Reshaping a minibinder against an antibiotic biosynthesis monooxygenase

The surface this binder covers, on an antibiotic biosynthesis monooxygenase from Pseudomonadota, is a patch of strands bordered by helices and a loop, with greasy side chains among charged ones. The 74-residue minibinder meets it with three helices. Every structure and outcome here is computed, and no affinity has been measured.

Target: MSAALKRPRRPRHPETDPEGGTMLGIIATLTIKPGTNAAFEETMGKLAAAVRAGEPGNKLYALHKTDDANVYVMLERYDDQAALDAHRASPHFKDLGRKLGDYLAARPQVQVMQEV

Starting binder: SKLDAFDRLMKLLPPEFDPYTIIFLFKPLEAEKRRQHHGHHHHHSEEDEKNRKEVNWFRREYPEEYEEAMEILQ

Computed backbone of the complex, before any changes:
Amino acid sequence: MSAALKRPRRPRHPETDPEGGTMLGIIATLTIKPGTNAAFEETMGKLAAAVRAGEPGNKLYALHKTDDANVYVMLERYDDQAALDAHRASPHFKDLGRKLGDYLAARPQVQVMQEV
Amino acid sequence: SKLDAFDRLMKLLPPEFDPYTIIFLFKPLEAEKRRQHHGHHHHHSEEDEKNRKEVNWFRREYPEEYEEAMEILQ
Repeated sequence: MSAALKRPRRPRHPETDPEGGTMLGIIATLTIKPGTNAAFEETMGKLAAAVRAGEPGNKLYALHKTDDANVYVMLERYDDQAALDAHRASPHFKDLGRKLGDYLAARPQVQVMQEV
Repeated sequence: SKLDAFDRLMKLLPPEFDPYTIIFLFKPLEAEKRRQHHGHHHHHSEEDEKNRKEVNWFRREYPEEYEEAMEILQ
């Protein structure tokens, strides 16, 4: 039916329940400009250290290599949306995250997930 | 400043909009805003064409957020 051709409306029951505020998982696939690997990894390493030191609501922030030398994956976990918002607003993300734009060769692919 | 505009973009867009996409789009969006104001006469590099495609994607998929970004970058 035509309803299958439209984006389904999501029920409000579990997604709006404060106790249903489960941890958030993020997979971010980042494609970088060839030859910028060392600088990118250094910047991400500093950012990851700052996240671990300054964001009590973050539970994972780790950059991973893949079988493509120009493609990396970030794995991230946050206690809730407020923790993710704090990450976005943090001084260390503003300072170091903005520099990451110089390394990116393609639009990031990002998946935000709720832990069950 | 550019840092102020970046910070405003991060604060005004919906929380579910991922930070890495904003990081990637910031310079392409600035270039789009400048082009709209100045009517640039020059050539288009391969990088410029890629950036325009990404801005067009953003405008198509997130039209309200695009308009907010254009207001911030004024």

All changes are in the binder. Each mutant is built on, and compared with, the best design so far, called the reference.

Binder Asp18, in a loop, rests against target Val110. What does D18L do?

Result: The mutant falls far behind in the prediction, with no reliable placement on the target. Leucine might seem a natural partner for valine, but the loop may depend on aspartate's short, polar side chain for its shape.

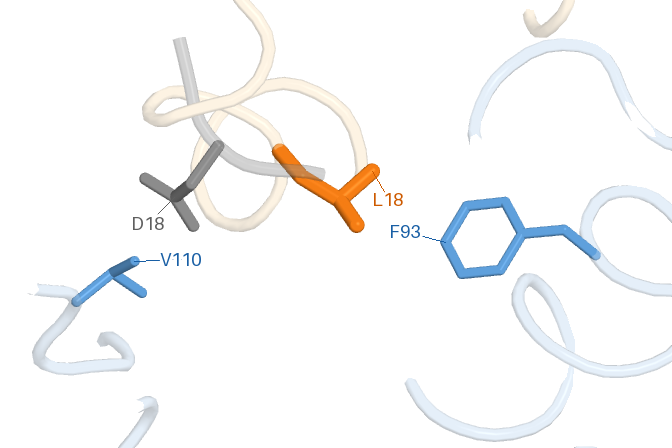
D18L, overlaid on the earlier pose near target Phe93 and Val110, with the old side chain gray, the new one orange and target residues blue. Dashes in these pictures mark polar contacts in a single prediction; the text goes by what most predictions agree on, which may be fewer bonds.

Binder Ile22, in the second helix, has no lasting target contact. How does I22W fare?

Result: The prediction is essentially unchanged, and the reference stays. Tryptophan finds no steady partner either, so its bulk apparently goes unused.

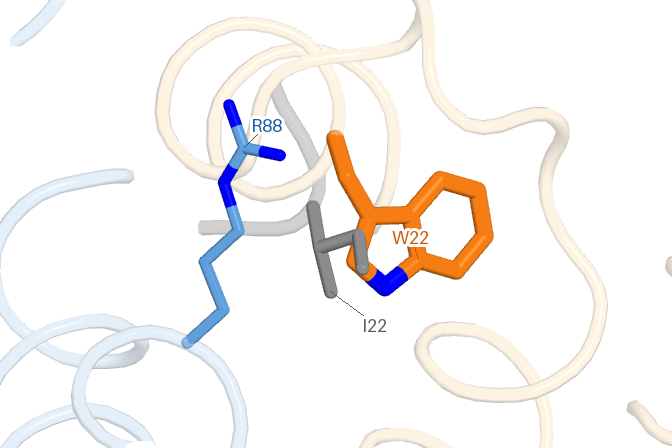
I22W with target Arg88.

Binder Pro19, early in that helix, lies against target Arg88 and Phe93. What follows from P19E?

Result: This is a better predicted binder and becomes the reference. Glutamate keeps both contacts and adds a salt bridge to Arg88. That pairing plausibly outweighs its nearness to the negative target Glu76 and the loss of two hydrogen bonds elsewhere.

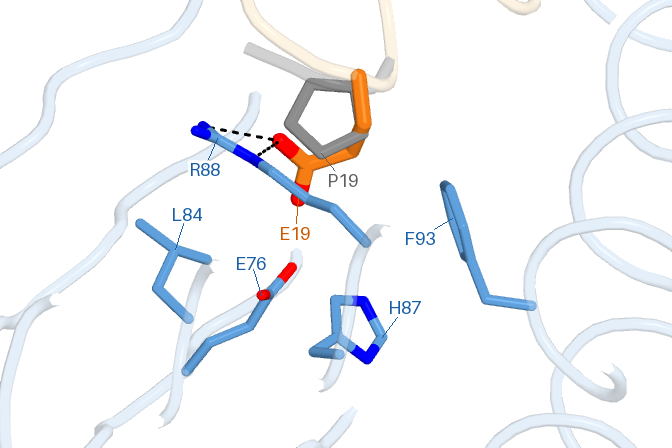
P19E among target Glu76, His87, Arg88 and Phe93.

Binder Phe6 touches target Lys94 and Arg98, and binder Asp18 touches Val110. Binder Tyr20 sits on target strand residues including Ala28, Leu30 and Met74, and hydrogen-bonds to Glu76. What about F6V+D18Y+Y20Q?

Result: The calculation strongly disfavors it and settles on no dependable pose. Removing two aromatic rings while replacing the loop aspartate offers several possible causes, which cannot be separated.

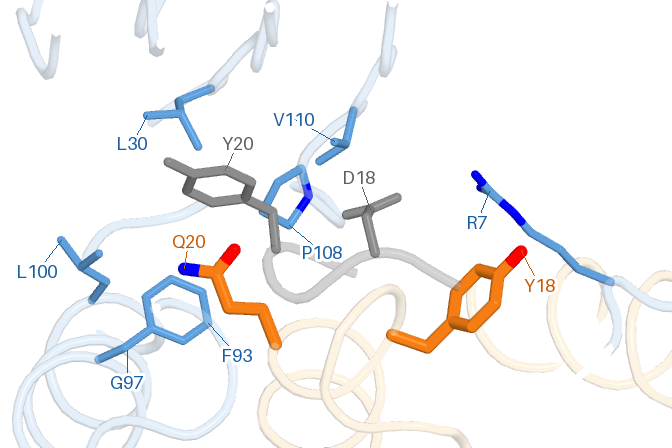
Y20Q and D18Y near target Leu30, Phe93, Pro108 and Val110.

Binder Glu47, in the third helix, forms a salt bridge with target Lys33. How does E47Q compare?

Result: It comes out about level and is not kept. Glutamine lies against Lys33 and Ala105 and hydrogen-bonds to the Ala105 backbone, perhaps making up for the lost charge pair.

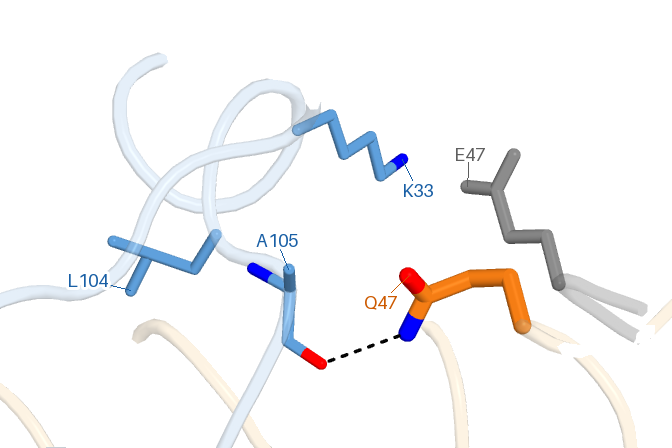
E47Q beside target Lys33, Leu104 and Ala105.

With that bridge to target Lys33 still in the reference, what does E47D do?

Result: Again the prediction hardly moves, and the reference stands. The shorter aspartate holds no steady contact, suggesting that the bridge contributes little.

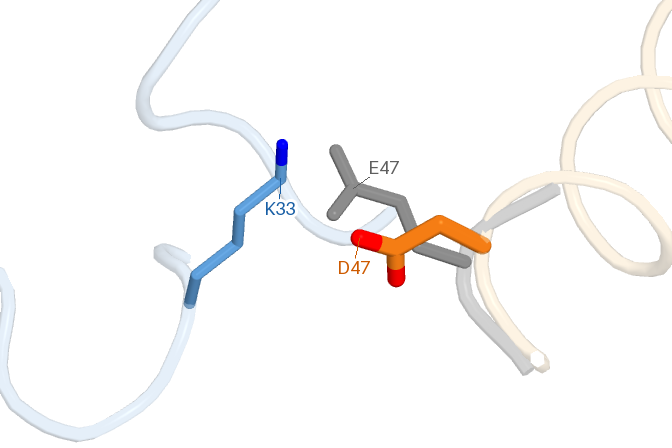
E47D with target Lys33.

Binder Leu3 touches target Lys94, binder Phe24 covers the target loop at Leu104, Ala106, Arg107 and Pro108, and binder Glu47 pairs with Lys33. What comes of L3E+F24Y+E47Q?

Result: The mutant comes out ahead in the prediction, and all three changes carry forward. Tyr24 keeps the same loop contacts, Glu3 has no steady partner and Gln47 only grazes Lys33. These contacts do not explain the gain. Since E47Q alone was neutral, the other changes probably matter.

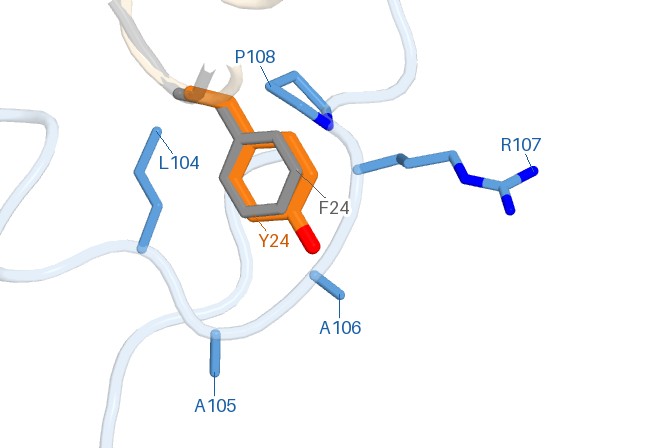
F24Y against target Leu104, Ala106, Arg107 and Pro108.

Binder Tyr20 still lies on the strands, bonded to target Glu76. Binder Thr21 brushes target Pro108, and binder Ser45 has no steady contact. How does Y20F+T21E+S45T do?

Result: It is a much poorer predicted binder. Phe20 gives up the hydrogen bond but reaches target Met44 and Met74, Glu21 pairs with target Arg7, and Thr45 stays free. Binder Glu19 also shifts from target Arg88 toward Tyr61 and His87. No single change can be blamed, and a new salt bridge evidently guarantees nothing.

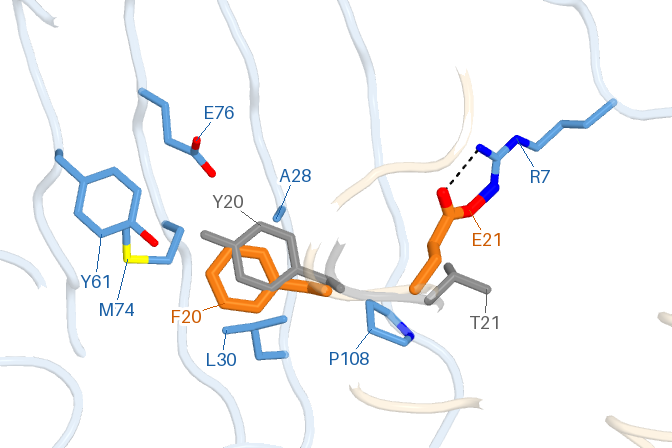
Y20F and T21E with target Arg7, Leu30, Met74, Glu76 and Pro108.

What does T21E do alone, where the binder's threonine just reaches target Pro108?

Result: The calculation disfavors it. Glutamate only skims target Arg107 and Pro108, while binder Glu54 stops packing against Arg107. A charge without a firm partner may unsettle this edge, and could account for part of the previous loss.

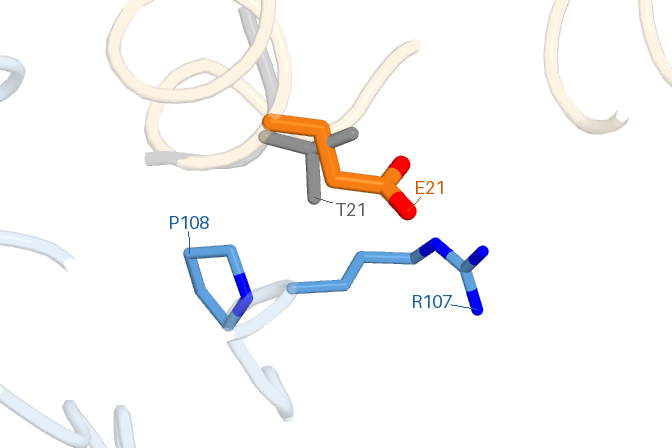
T21E near target Arg107 and Pro108.

Binder Tyr20 bonds to target Glu76, binder Ile23 presses on target Phe93, Gly97 and Leu100, and binder Lys53 has no steady partner. What happens with Y20F+I23A+K53R?

Result: The calculation favors this mutant, making it the reference. The pose shifts, and Phe20 nestles among target Ala28, Leu30, Met44, Met74, Leu100 and Pro108. Ala23 touches only Leu100, and Arg53 remains free. The smaller alanine may let the helix seat its ring better in this greasy pocket, though the changes are not isolated.

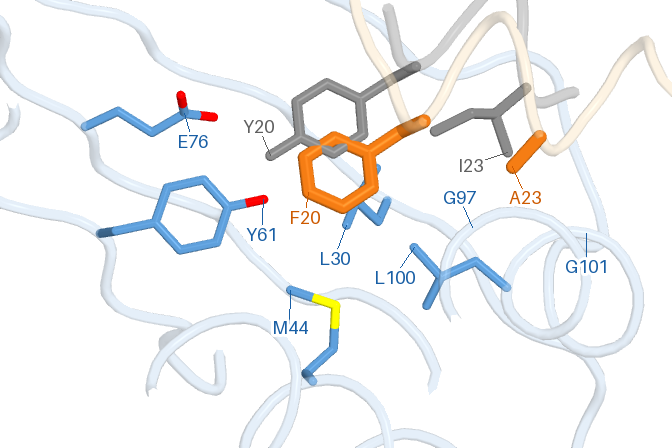
Y20F and I23A among target Leu30, Met44, Glu76, Gly97 and Leu100.

Binder Ala23 now touches target Leu100, binder Phe26 leans on Arg98, and binder Lys50 hydrogen-bonds to the Ala105 backbone. How does A23L+F26H+K50R compare?

Result: It lands far behind in the prediction, without a trustworthy pose. Leucine may crowd the shifted helix, although either accompanying change could be responsible.

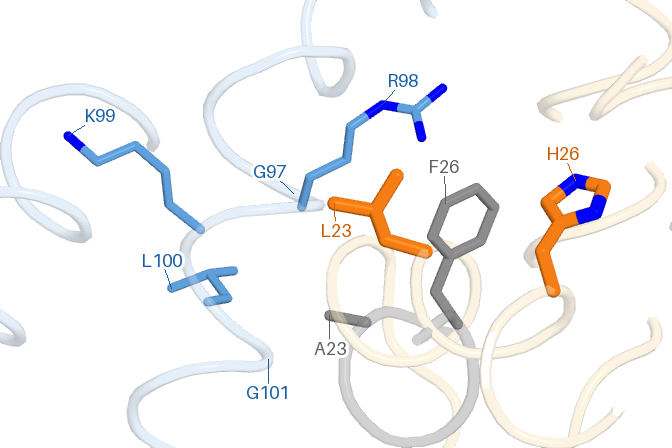
A23L and F26H, overlaid on the earlier pose near target Gly97, Arg98 and Leu100.

Binder Asp4 contacts target Lys94 and pairs with Arg98, while binder Met10 rests on Arg88. Binder Glu19 hydrogen-bonds to target Tyr61 and His87 and touches Phe93. What of D4E+M10E+E19P?

Result: The mutant is heavily disfavored by the calculation. Glu4 loses steady contact, Glu10 makes only glancing ones, and Pro19 touches target Arg88 and Phe93 without glutamate's hydrogen bonds. This fits the earlier preference for Glu19, but all three losses may contribute.

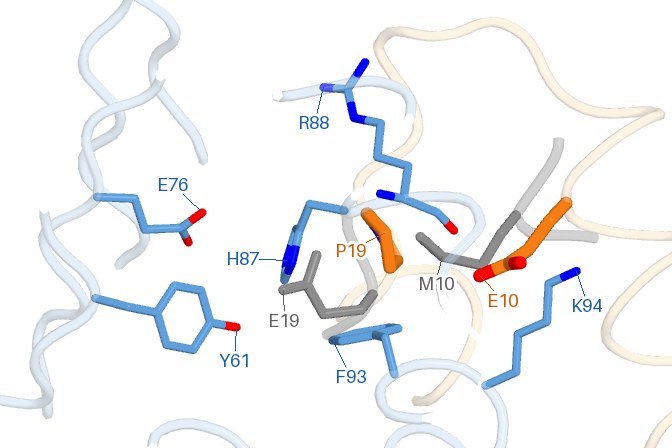
E19P and M10E with target Tyr61, His87, Arg88, Phe93 and Lys94.

Binder Glu54 makes a salt bridge with target Arg107. What is the effect of E54W?

Result: A far poorer predicted binder emerges. Tryptophan lies against Arg107 but cannot pair with its charge, and two backbone hydrogen bonds to target Arg88 disappear. Charge pairing seems to matter more here than a broad ring.

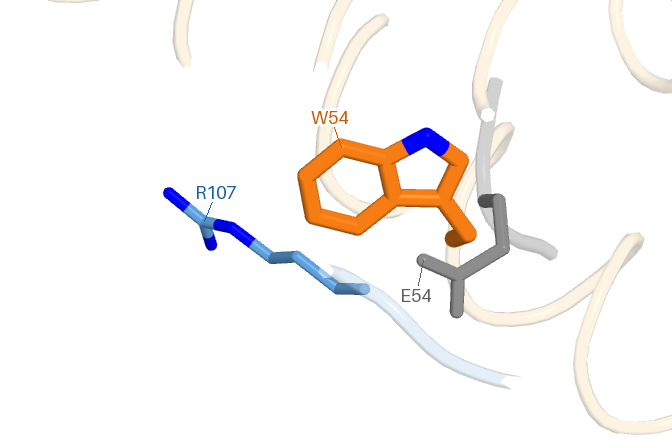
E54W with target Arg107.

Binder Phe6 meets target Phe93, Gly97 and Arg98. Binder Asp18 touches Val110 and binder Glu19 bonds to Tyr61 and His87, both acids lying near target Glu76. How does F6W+D18E+E19R fare?

Result: It trails far behind in the prediction, and no convincing pose is found. Arginine could in principle complement Glu76, but all three side chains grow and may not fit. As in both earlier mutants that replace Asp18, the pose becomes uncertain.

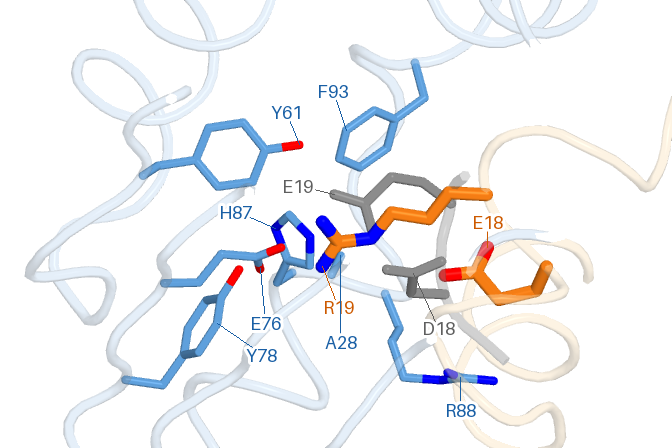
E19R and D18E, overlaid on the earlier pose near target Tyr61, Glu76, His87 and Arg88.

Binder Pro28, in the second helix, makes no steady target contact. What does P28A do?

Result: It comes out ahead in the prediction and is kept. Alanine has no steady contact either, but binder Tyr24 gains target Ala105 and the first helix trades contacts at target Arg88 and Ala89 for Lys94 and Asp95. Removing a proline probably regularizes the second helix, helping indirectly.

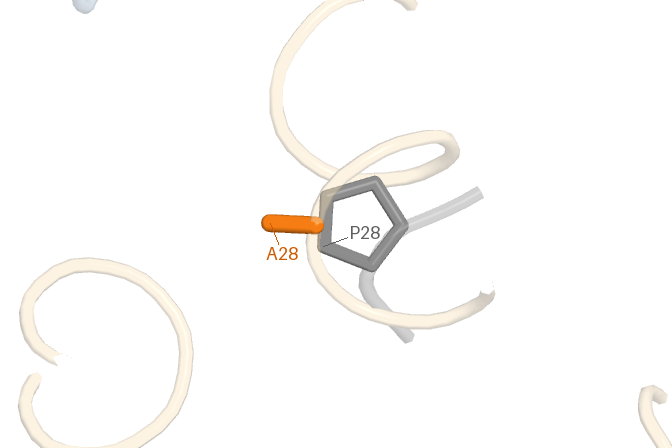
P28A, with no target residue close enough to draw.

Binder Phe6 now spans target Lys94, Gly97 and Arg98. How does F6Q compare?

Result: This is a poorer predicted binder. Glutamine retains only Arg98, and binder Asp7 comes off Lys94. The flat ring probably covers the exposed glycine and neighboring side-chain stems better than a flexible amide can.

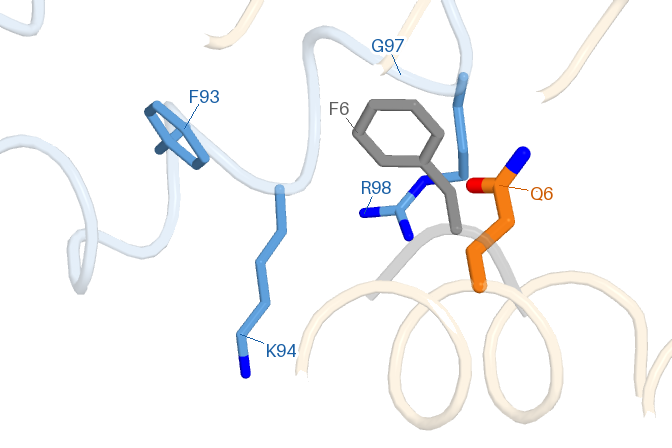
F6Q beside target Phe93, Lys94, Gly97 and Arg98.

Binder Asp4 pairs with target Lys94, binder Glu19 bonds to Tyr61 and His87, and binder Ala23 touches Leu100. What results from D4E+E19S+A23G?

Result: The mutant comes out behind in the prediction. Glu4 loses the bridge, Ser19 keeps only target Phe93, and Gly23 scarcely reaches target Gly97 and Gly101. Each gives up an interaction, and glycine may also loosen the helix, so the cause is unresolved.

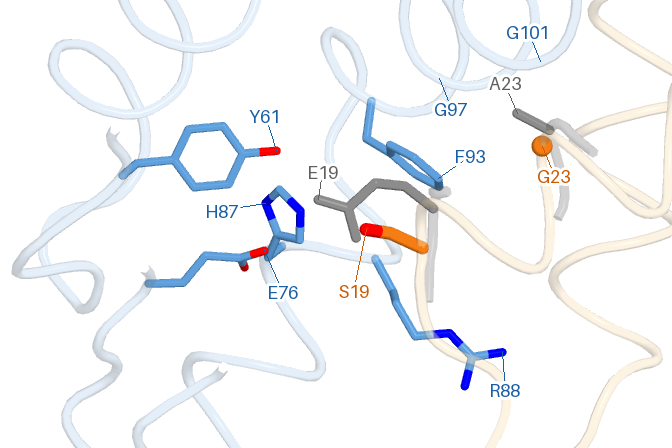
E19S and A23G with target Tyr61, His87, Phe93, Gly97 and Gly101.

The best design is therefore the reference established by P28A, which carries L3E+P19E+Y20F+I23A+F24Y+P28A+E47Q+K53R. It is a far better predicted binder than the start, and its interface is modelled with confidence.

Final binder: SKEDAFDRLMKLLPPEFDEFTIAYLFKALEAEKRRQHHGHHHHHSEQDEKNRREVNWFRREYPEEYEEAMEILQ

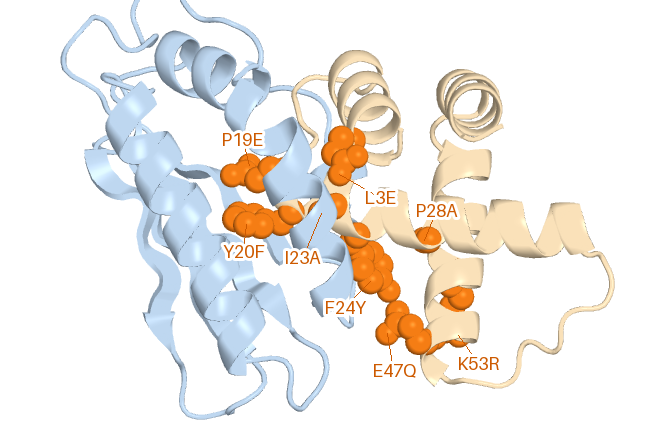
The final complex, with the target pale blue, the binder pale orange and side chains that differ from the start as orange spheres.

For this target, the predictions favor an aromatic core on the binder's second helix. Phe20 fills the pocket around target Leu30, Met44 and Met74, a small Ala23 sits beside it, and Tyr24 covers the target loop from Leu104 to Pro108, though these arrive only in combined changes. Single changes support a ring at binder position 6 over target Gly97, aspartate at 18, glutamate at 19 near target Tyr61 and His87, alanine over proline at 28, and glutamate at 54 facing target Arg107. Binder positions 22 and 47 tolerate the substitutions tried. The predictions argue against replacing Asp18, placing glutamate at 21, exchanging Phe6 for a polar side chain, or trading the Glu54 charge pair for bulk.